Client: The target is an IS200/IS605 family transposase from the Terrabacteria group: MRMMKNSHQVYELGYHIIFCTKYRHKVLDGDVAVACRNSIAETCAAYGWGLEEIEVMPDQVHMFVTVSPQTAPAEIARTVKSISAVRIFTQFPKLKGRKFWGSGLWSPSTYFGSVGHISEETVRRYIQTQKERT

The starting binder is a nanobody: QVQLVESGGGLVQAGGSLRLSCAASGSISSFKMIGWYRQAPGKQREVVATSIGGDTIAYADSVKGRFTISRDNDKNTVDLQMNNLKPEDTADYYCRATRRLSSGSYDIYWGQGTQVTVSS

This is the structural model for those sequences.
């Protein structure tokens, strides 16, 4: 067995972070999805958070990030949601006016799963509790 | 089961350039993320550049405009072109890759590192 010379961070923690658009609006498509993905990746790099995977679906974002134990996953979620909302509404102002009048881009809740396997049932239940607006 | 091997490190004067390469034992297309981290003496390891999903690239603020990450499908490597190097770039540089398993878990792989020293 070869020792990994560079495996120095005993203290990395992995988090699944999942959040939905406000009202589950299916707006993360095309150029909006690209802007969302880029904003989150740039934010993670700037803050030193290891973004390992990102998947942008029409009404939700799924992330897997690795960080030191001193970083709270809620800080990651708050920061990426805040910055991405500002950038997306700046770049796509028509989106704000009709679909998100008087609100932010993201639902206020966030799903957090730590280290390892993500439970599809738990994630599905979280998504189901994010109410759509008719 | 996956091995990552870095190469291209060395001693270079400030303002110079180096190209690091990370060779993978499996196809680089199988990774959700592949990228470069570094650790300077007495400091914590930090993200340098990441290639996520093949269409998303991000850089640490300290290296933007000077470093470029790229994939070389012919050589099955992920390269880091480092231009206008500064003494602050002196560090051990590590390749890191992440694969998502069918179970939904993640495997994380590290290379052994390559040393970069930038002299003033």
């Amino acid at each position: 067995m070869r020792m990994m010379k560079n495996s120095h961070q005993v203290y990395e923690l992995g988090y699944h972070i999942i959040f939905c658009t406000k009202y589950r609006h299916k707006v993360l498509d095309g150029d909006v999805a690209v802007a969302c993905r880029n904003s989150i990746a740039e934010t993670c790099a700037a803050y030193g958070w290891g973004l390992e995977e990102i998947e942008v679906m029409p009404d939700q974002v799924h992330m897997f990030v690795t960080v030191s134990p001193q970083t709270a996953p809620a800080e990651i979620a708050r920061t990426v949601k805040s910055i991405s909302a500002v950038r997306i509404f700046t770049q796509f102002p028509k989106l704000k006016g009709r679909k998100f009048w008087g609100s932010g881009l993201w639902s206020p809740s966030t799903y957090f799963g730590s280290v390892g396997h993500i439970s599809e049932e738990t994630v599905r239940r979280y998504i189901q509790t994010q109410k759509e607006r008719t | 089961q996956v091995q990552l091997v870095e190469s291209g490190g060395g001693l270079v004067q400030a303002g110079g350039s180096l190209r690091l390469s990370c060779a993978a034992s499996g196809s680089i297309s199988s990774f959700k993320m592949i990228g470069w981290y570094r650790q300077a003496p007495g400091k914590q390891r930090e993200v340098v550049a990441t290639s996520i999903g093949g269409d998303t690239i991000a850089y640490a603020d300290s290296v933007k405009g000077r470093f470029t990450i790229s994939r070389d499908n012919d050589k099955n490597t992920v390269d880091l072109q480092m231009n206008n190097l500064k003494p602050e770039d002196t560090a051990d540089y590590y390749c890191r890759a992440t694969r998502r398993l069918s179970s939904g878990s993640y495997d994380i792989y590290w290379g052994q590192g390559t040393q970069v020293t930038v002299s003033s």

Consultant: Every structure and every change in binding discussed here is a prediction, not a measurement.

Client: Numbering straight along each chain, the first design swaps Tyr59→His in the binder's CDR2 loop and Ile108→Phe in CDR3. The old residues only graze target Ala45 and Thr66, respectively. What would you expect?

Consultant: Expect stronger binding, probably. His59 still only grazes Ala45, while Phe108 rests against target Glu52, Phe64 and Thr66. The broad ring plausibly covers that patch better, though the swaps come together, so neither gets sole credit. Both carry forward.

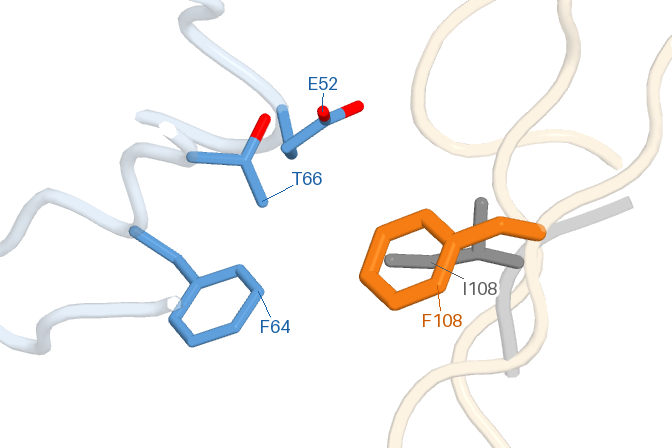
Ile108→Phe is shown with the old side chain in gray, the new one in orange, and target Glu52, Phe64 and Thr66 in blue. Here and below, any dashes link polar atoms that lie close in one sampled model; only those that persist from model to model count as bonds in the text.

Client: Binder His59 brushes target Ala45, and Tyr106 in CDR3 lies against target His16, Glu53 and Phe64, hydrogen bonding to Glu53. His59→Tyr with Tyr106→Asn would impair recognition. True?

Consultant: True, predicted recognition is far poorer than for the best design so far. Tyr59 brushes Ala45, Asn106 hardly reaches Glu53 and Phe64, the binder shifts, and its Lys32 loses a salt bridge to Glu53. Losing the ring at 106 is the likelier cause, but that swap isn't isolated. Neither is kept.

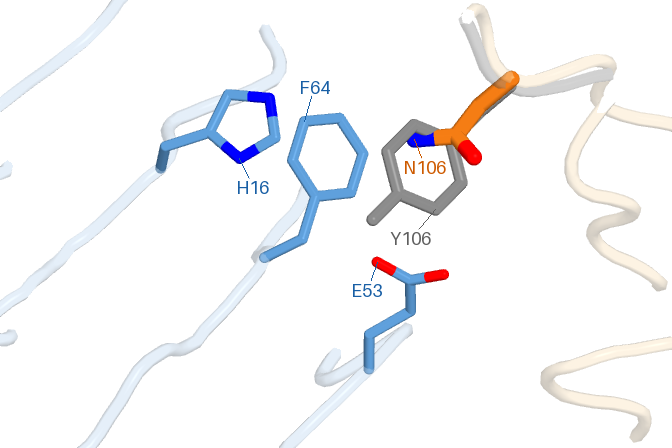
Tyr106→Asn is shown with target His16, Glu53 and Phe64.

Client: Real talk, is Asp55→Tyr in CDR2 bad news for binding? The aspartate makes only light contact with target Arg37.

Consultant: Yes, predicted binding suffers. Tyr55 finds no stable partner, and binder Thr56 loses its hydrogen bond to Arg37. The negative charge may help hold that arginine in place, so Asp55 stays.

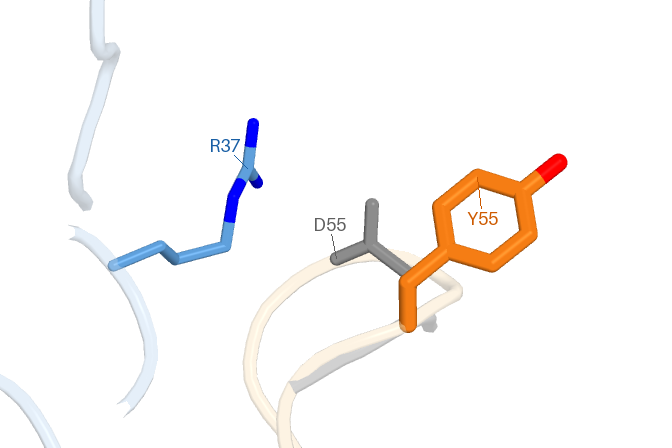
Asp55→Tyr is shown beside target Arg37.

Client: Ile57, also in CDR2, has no lasting contact with the target. What would you expect from Ile57→Tyr?

Consultant: Expect weaker binding, likely. Tyr57 meets target Arg37, Asn38 and Ala41, and the binder moves, bringing its His59 against target Ala41 and Ala45. But binder Thr56 lets go of Arg37, and framework Val47 leaves target Gly48. The new contacts seem not to repay those they displace, and Ile57 remains.

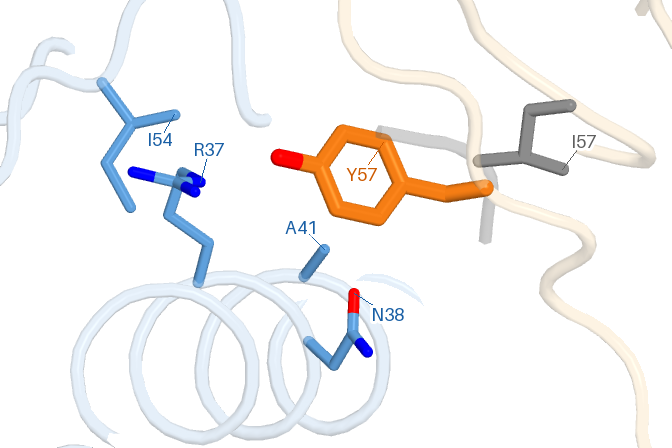
Ile57→Tyr is shown with target Arg37, Asn38, Ala41 and Ile54.

Client: Ala58 in CDR2 sits against Ala41 on a target helix. Ala58→Gly would impair recognition. True?

Consultant: Not true; recognition is predicted to improve. Gly58 just skims target Ala41, Glu42 and Ala45, while binder Ile52 gains contact with target Ile54. Removing the methyl group may let this stretch settle more comfortably against the helix. Gly58 joins the best design so far.

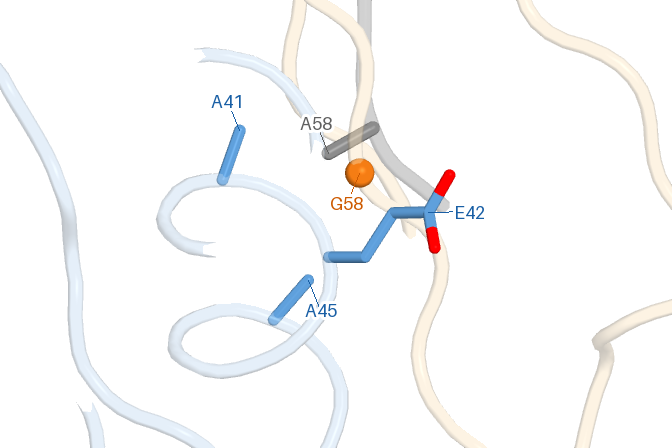
Ala58→Gly is shown with target Ala41, Glu42 and Ala45.

Client: Is Arg100→Asn in CDR3 bad news? The arginine forms a salt bridge with target Glu53.

Consultant: Yes, modelled binding drops. Asn100 scarcely reaches Glu53, and binder Ile52 loses its contact with target Ile54. A short, neutral amide is probably a poor substitute for a long, positive side chain facing an acid. Arg100 stays.

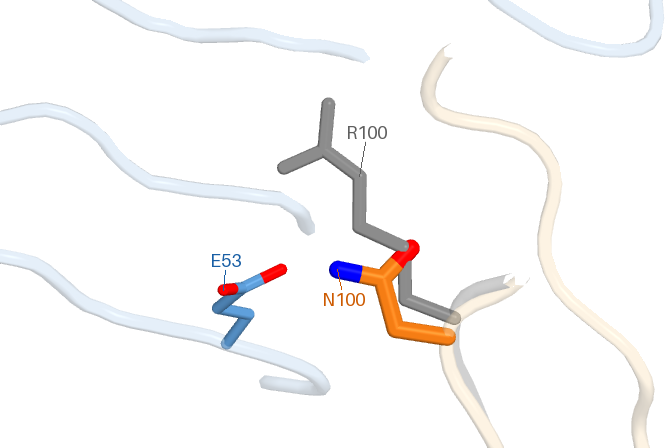
Arg100→Asn is shown beside target Glu53.

Client: Arg96 in CDR3 makes salt bridges with target Glu12 and Glu52. What would you expect if Arg96→Val were applied?

Consultant: Expect much weaker binding, likely. The binder can't be placed on the target with any confidence, so there are no new contacts to describe. Valine cannot pair with either glutamate, which suggests that Arg96 is an anchor. The swap is dropped.

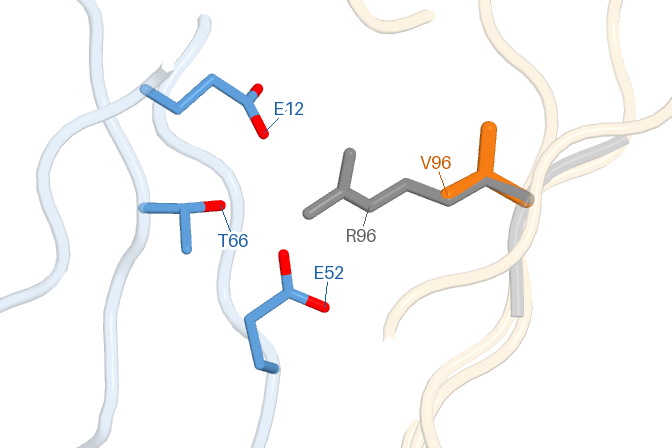
Arg96→Val is shown with target Glu12, Glu52 and Thr66, with the variant laid onto the earlier design's pose.

Client: Binder Gly58 lightly touches target Ala41, Glu42 and Ala45. Gly58→Ile would impair recognition. True?

Consultant: True, and the predicted loss is large. Ile58 presses on Ala41 and the binder shifts, separating its Val47, Ile52 and Asp61 from target Gly48, Ile54 and Ala46, respectively. The branched side chain probably acts as a wedge against the helix. Gly58 is retained.

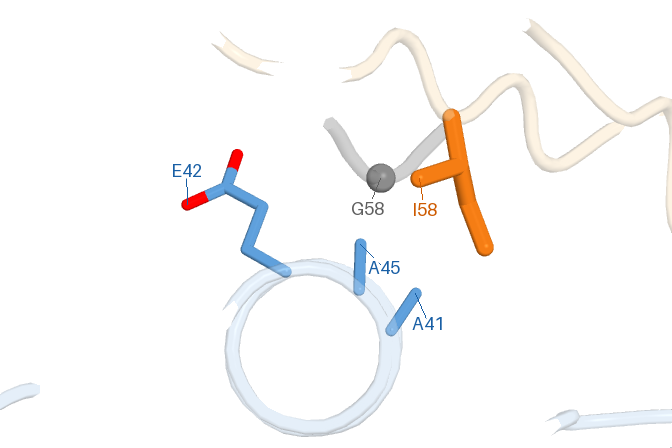
Gly58→Ile is shown with target Ala41, Glu42 and Ala45.

Client: Back to binder Arg100 and its salt bridge with target Glu53. Frankly, is Arg100→Met bad news?

Consultant: Yes, predicted binding suffers badly. Met100 makes only glancing contact with Glu53. Methionine keeps much of arginine's length but, like asparagine, lacks its charge, so charge appears to be what matters. The contacts don't explain why this loss is the larger one. Arg100 stays again.

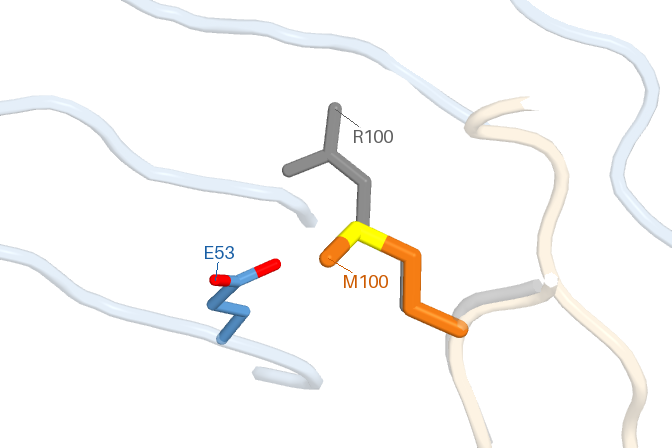
Arg100→Met is shown beside target Glu53, with the old binder laid onto the new pose.

Client: Ile52 in CDR2 lies against Leu51 and Ile54 on a target strand. What would you expect from Ile52→Tyr?

Consultant: Expect tighter binding, probably. Tyr52 rests on target Ala41 and Leu51 and hydrogen bonds to the Leu51 backbone. The binder repositions, and its Thr56 gains a hydrogen bond to target Asn38. The benefit likely comes from combining packing with a backbone bond that isoleucine's side chain cannot make. Tyr52 carries forward.

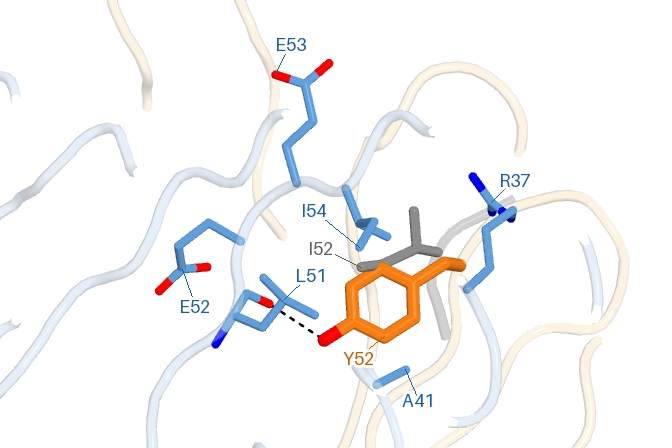
Ile52→Tyr is shown with target Arg37, Ala41, Leu51, Glu52, Glu53 and Ile54.

Client: Met33 in the binder's CDR1 leans on target Glu52. Met33→Asn would impair recognition. True?

Consultant: True, computed recognition falls sharply. Asn33 hydrogen bonds to both the backbone and side chain of Glu52, but the binder moves. Its Thr98 no longer packs against Glu52, and its Phe108 leaves target Thr66. Polar groups must shed water to pair up, so the new bonds may gain too little to offset the lost packing. Met33 remains.

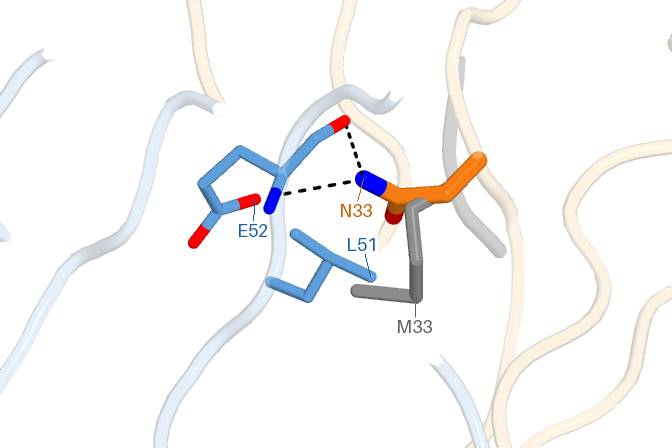
Met33→Asn is shown with target Leu51 and Glu52.

Client: Is Gly58→Ser bad news for binding? That binder glycine just skims target Ala41, Glu42 and Ala45.

Consultant: Yes, predicted binding is far weaker. Ser58 sits against Ala41 and the binder is displaced, with its Val47, Tyr52 and Asp61 coming away from target Gly48, Ala41 and Ala46, respectively. Alanine, isoleucine and serine all trail glycine, which suggests that even a small side chain crowds this spot. Gly58 stays.

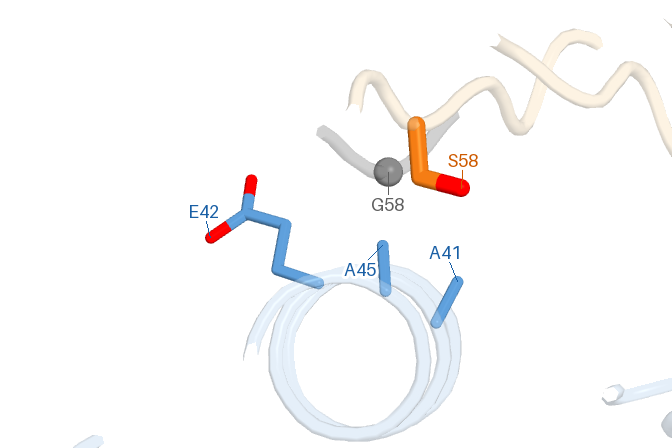
Gly58→Ser is shown with target Ala41, Glu42 and Ala45.

Client: Binder Phe108 covers target Glu52, Phe64 and Thr66. What would you expect with Phe108→Lys?

Consultant: Expect weaker binding, likely. Lys108 keeps only the Thr66 contact, and the binding position changes. Although Glu52 is acidic, no salt bridge to the lysine appears, so this position seems to need a broad nonpolar surface more than a charge. Phe108 is kept.

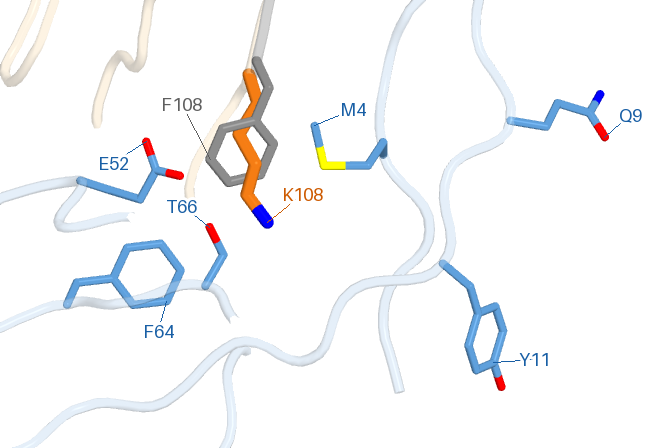
Phe108→Lys is shown with target Met4, Gln9, Tyr11, Glu52, Phe64 and Thr66.

Client: Binder Tyr52 touches target Ala41 and Leu51 and bonds to the Leu51 backbone. Tyr52→His would impair recognition. True?

Consultant: Not true; predicted recognition stays about level. The binder shifts and His52 lacks the Ala41 contact, but it keeps both the packing and the backbone hydrogen bond with Leu51. Those shared features probably matter more than which ring supplies them. With no clear gain, the best design so far keeps Tyr52.

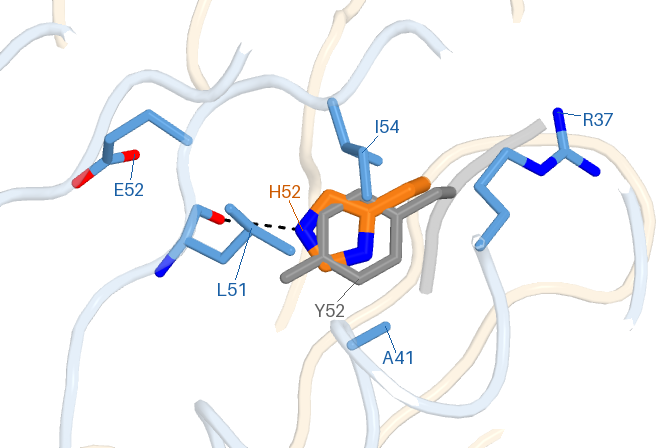
Tyr52→His is shown with target Arg37, Ala41, Leu51, Glu52 and Ile54.

Client: Real talk, is Phe108→Val bad news, given that the binder's ring lies on target Glu52, Phe64 and Thr66?

Consultant: Yes, modelled binding suffers greatly. Val108 holds no stable contact with the target. The binder moves, and although its Tyr52 picks up target Glu52, its Thr56 loses the hydrogen bond to target Asn38. Valine is nonpolar but probably too short to reach the patch, which the original isoleucine only grazes. Phe108 stays.

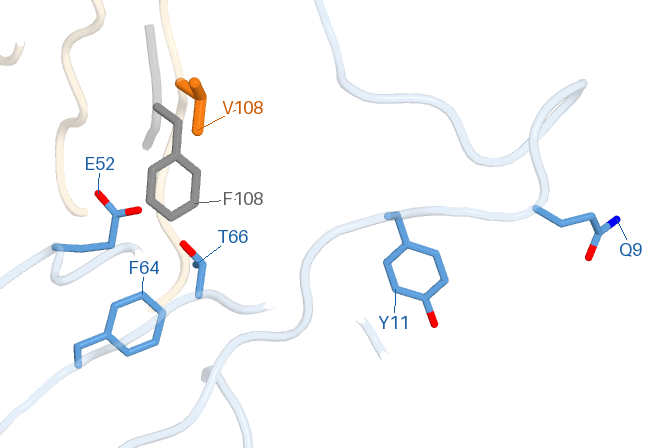
Phe108→Val is shown with target Gln9, Tyr11, Glu52, Phe64 and Thr66.

Client: Which design comes out best overall?

Consultant: The one carrying Ile52→Tyr, Ala58→Gly, Tyr59→His and Ile108→Phe. It is predicted to bind far better than the starting nanobody, and its interface is modelled with confidence. Its sequence is: QVQLVESGGGLVQAGGSLRLSCAASGSISSFKMIGWYRQAPGKQREVVATSYGGDTIGHADSVKGRFTISRDNDKNTVDLQMNNLKPEDTADYYCRATRRLSSGSYDFYWGQGTQVTVSS

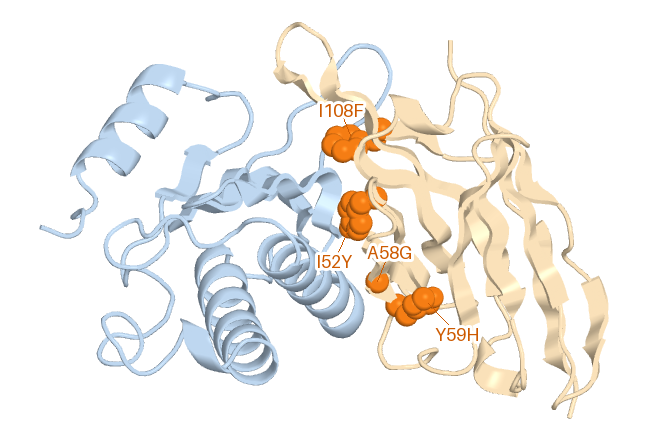
The whole final complex is shown with the target in pale blue, the binder in pale orange, and the side chains that differ from the start as orange spheres.

Client: So what does this target want from a binder?

Consultant: The predictions favor positive charge facing the target's acidic strand, with binder Arg96 pairing with Glu52, and binder Lys32 and Arg100 with Glu53. Around those pairs they favor substantial packing groups: methionine at binder position 33, phenylalanine at 108 and probably tyrosine at 106.

In CDR2, they favor a ring at 52 that can hydrogen bond to the target's Leu51 backbone, either tyrosine or histidine, and glycine at 58 against the helix. They also favor keeping Asp55 and Ile57 on either side of Thr56, which bonds to target Arg37 and Asn38. Binder His59 bonds through its backbone to target Glu42, but the value of its side chain is unsettled. Framework Val47 and Asp61 add packing, and framework Lys64 forms a salt bridge with Glu42.

The predictions argue against neutralizing either binder arginine, adding a side chain at 58, putting tyrosine at 55 or 57, or trading the packing at 33 and 108 for short or polar groups. They tend to favor a new contact when the surrounding ones survive it.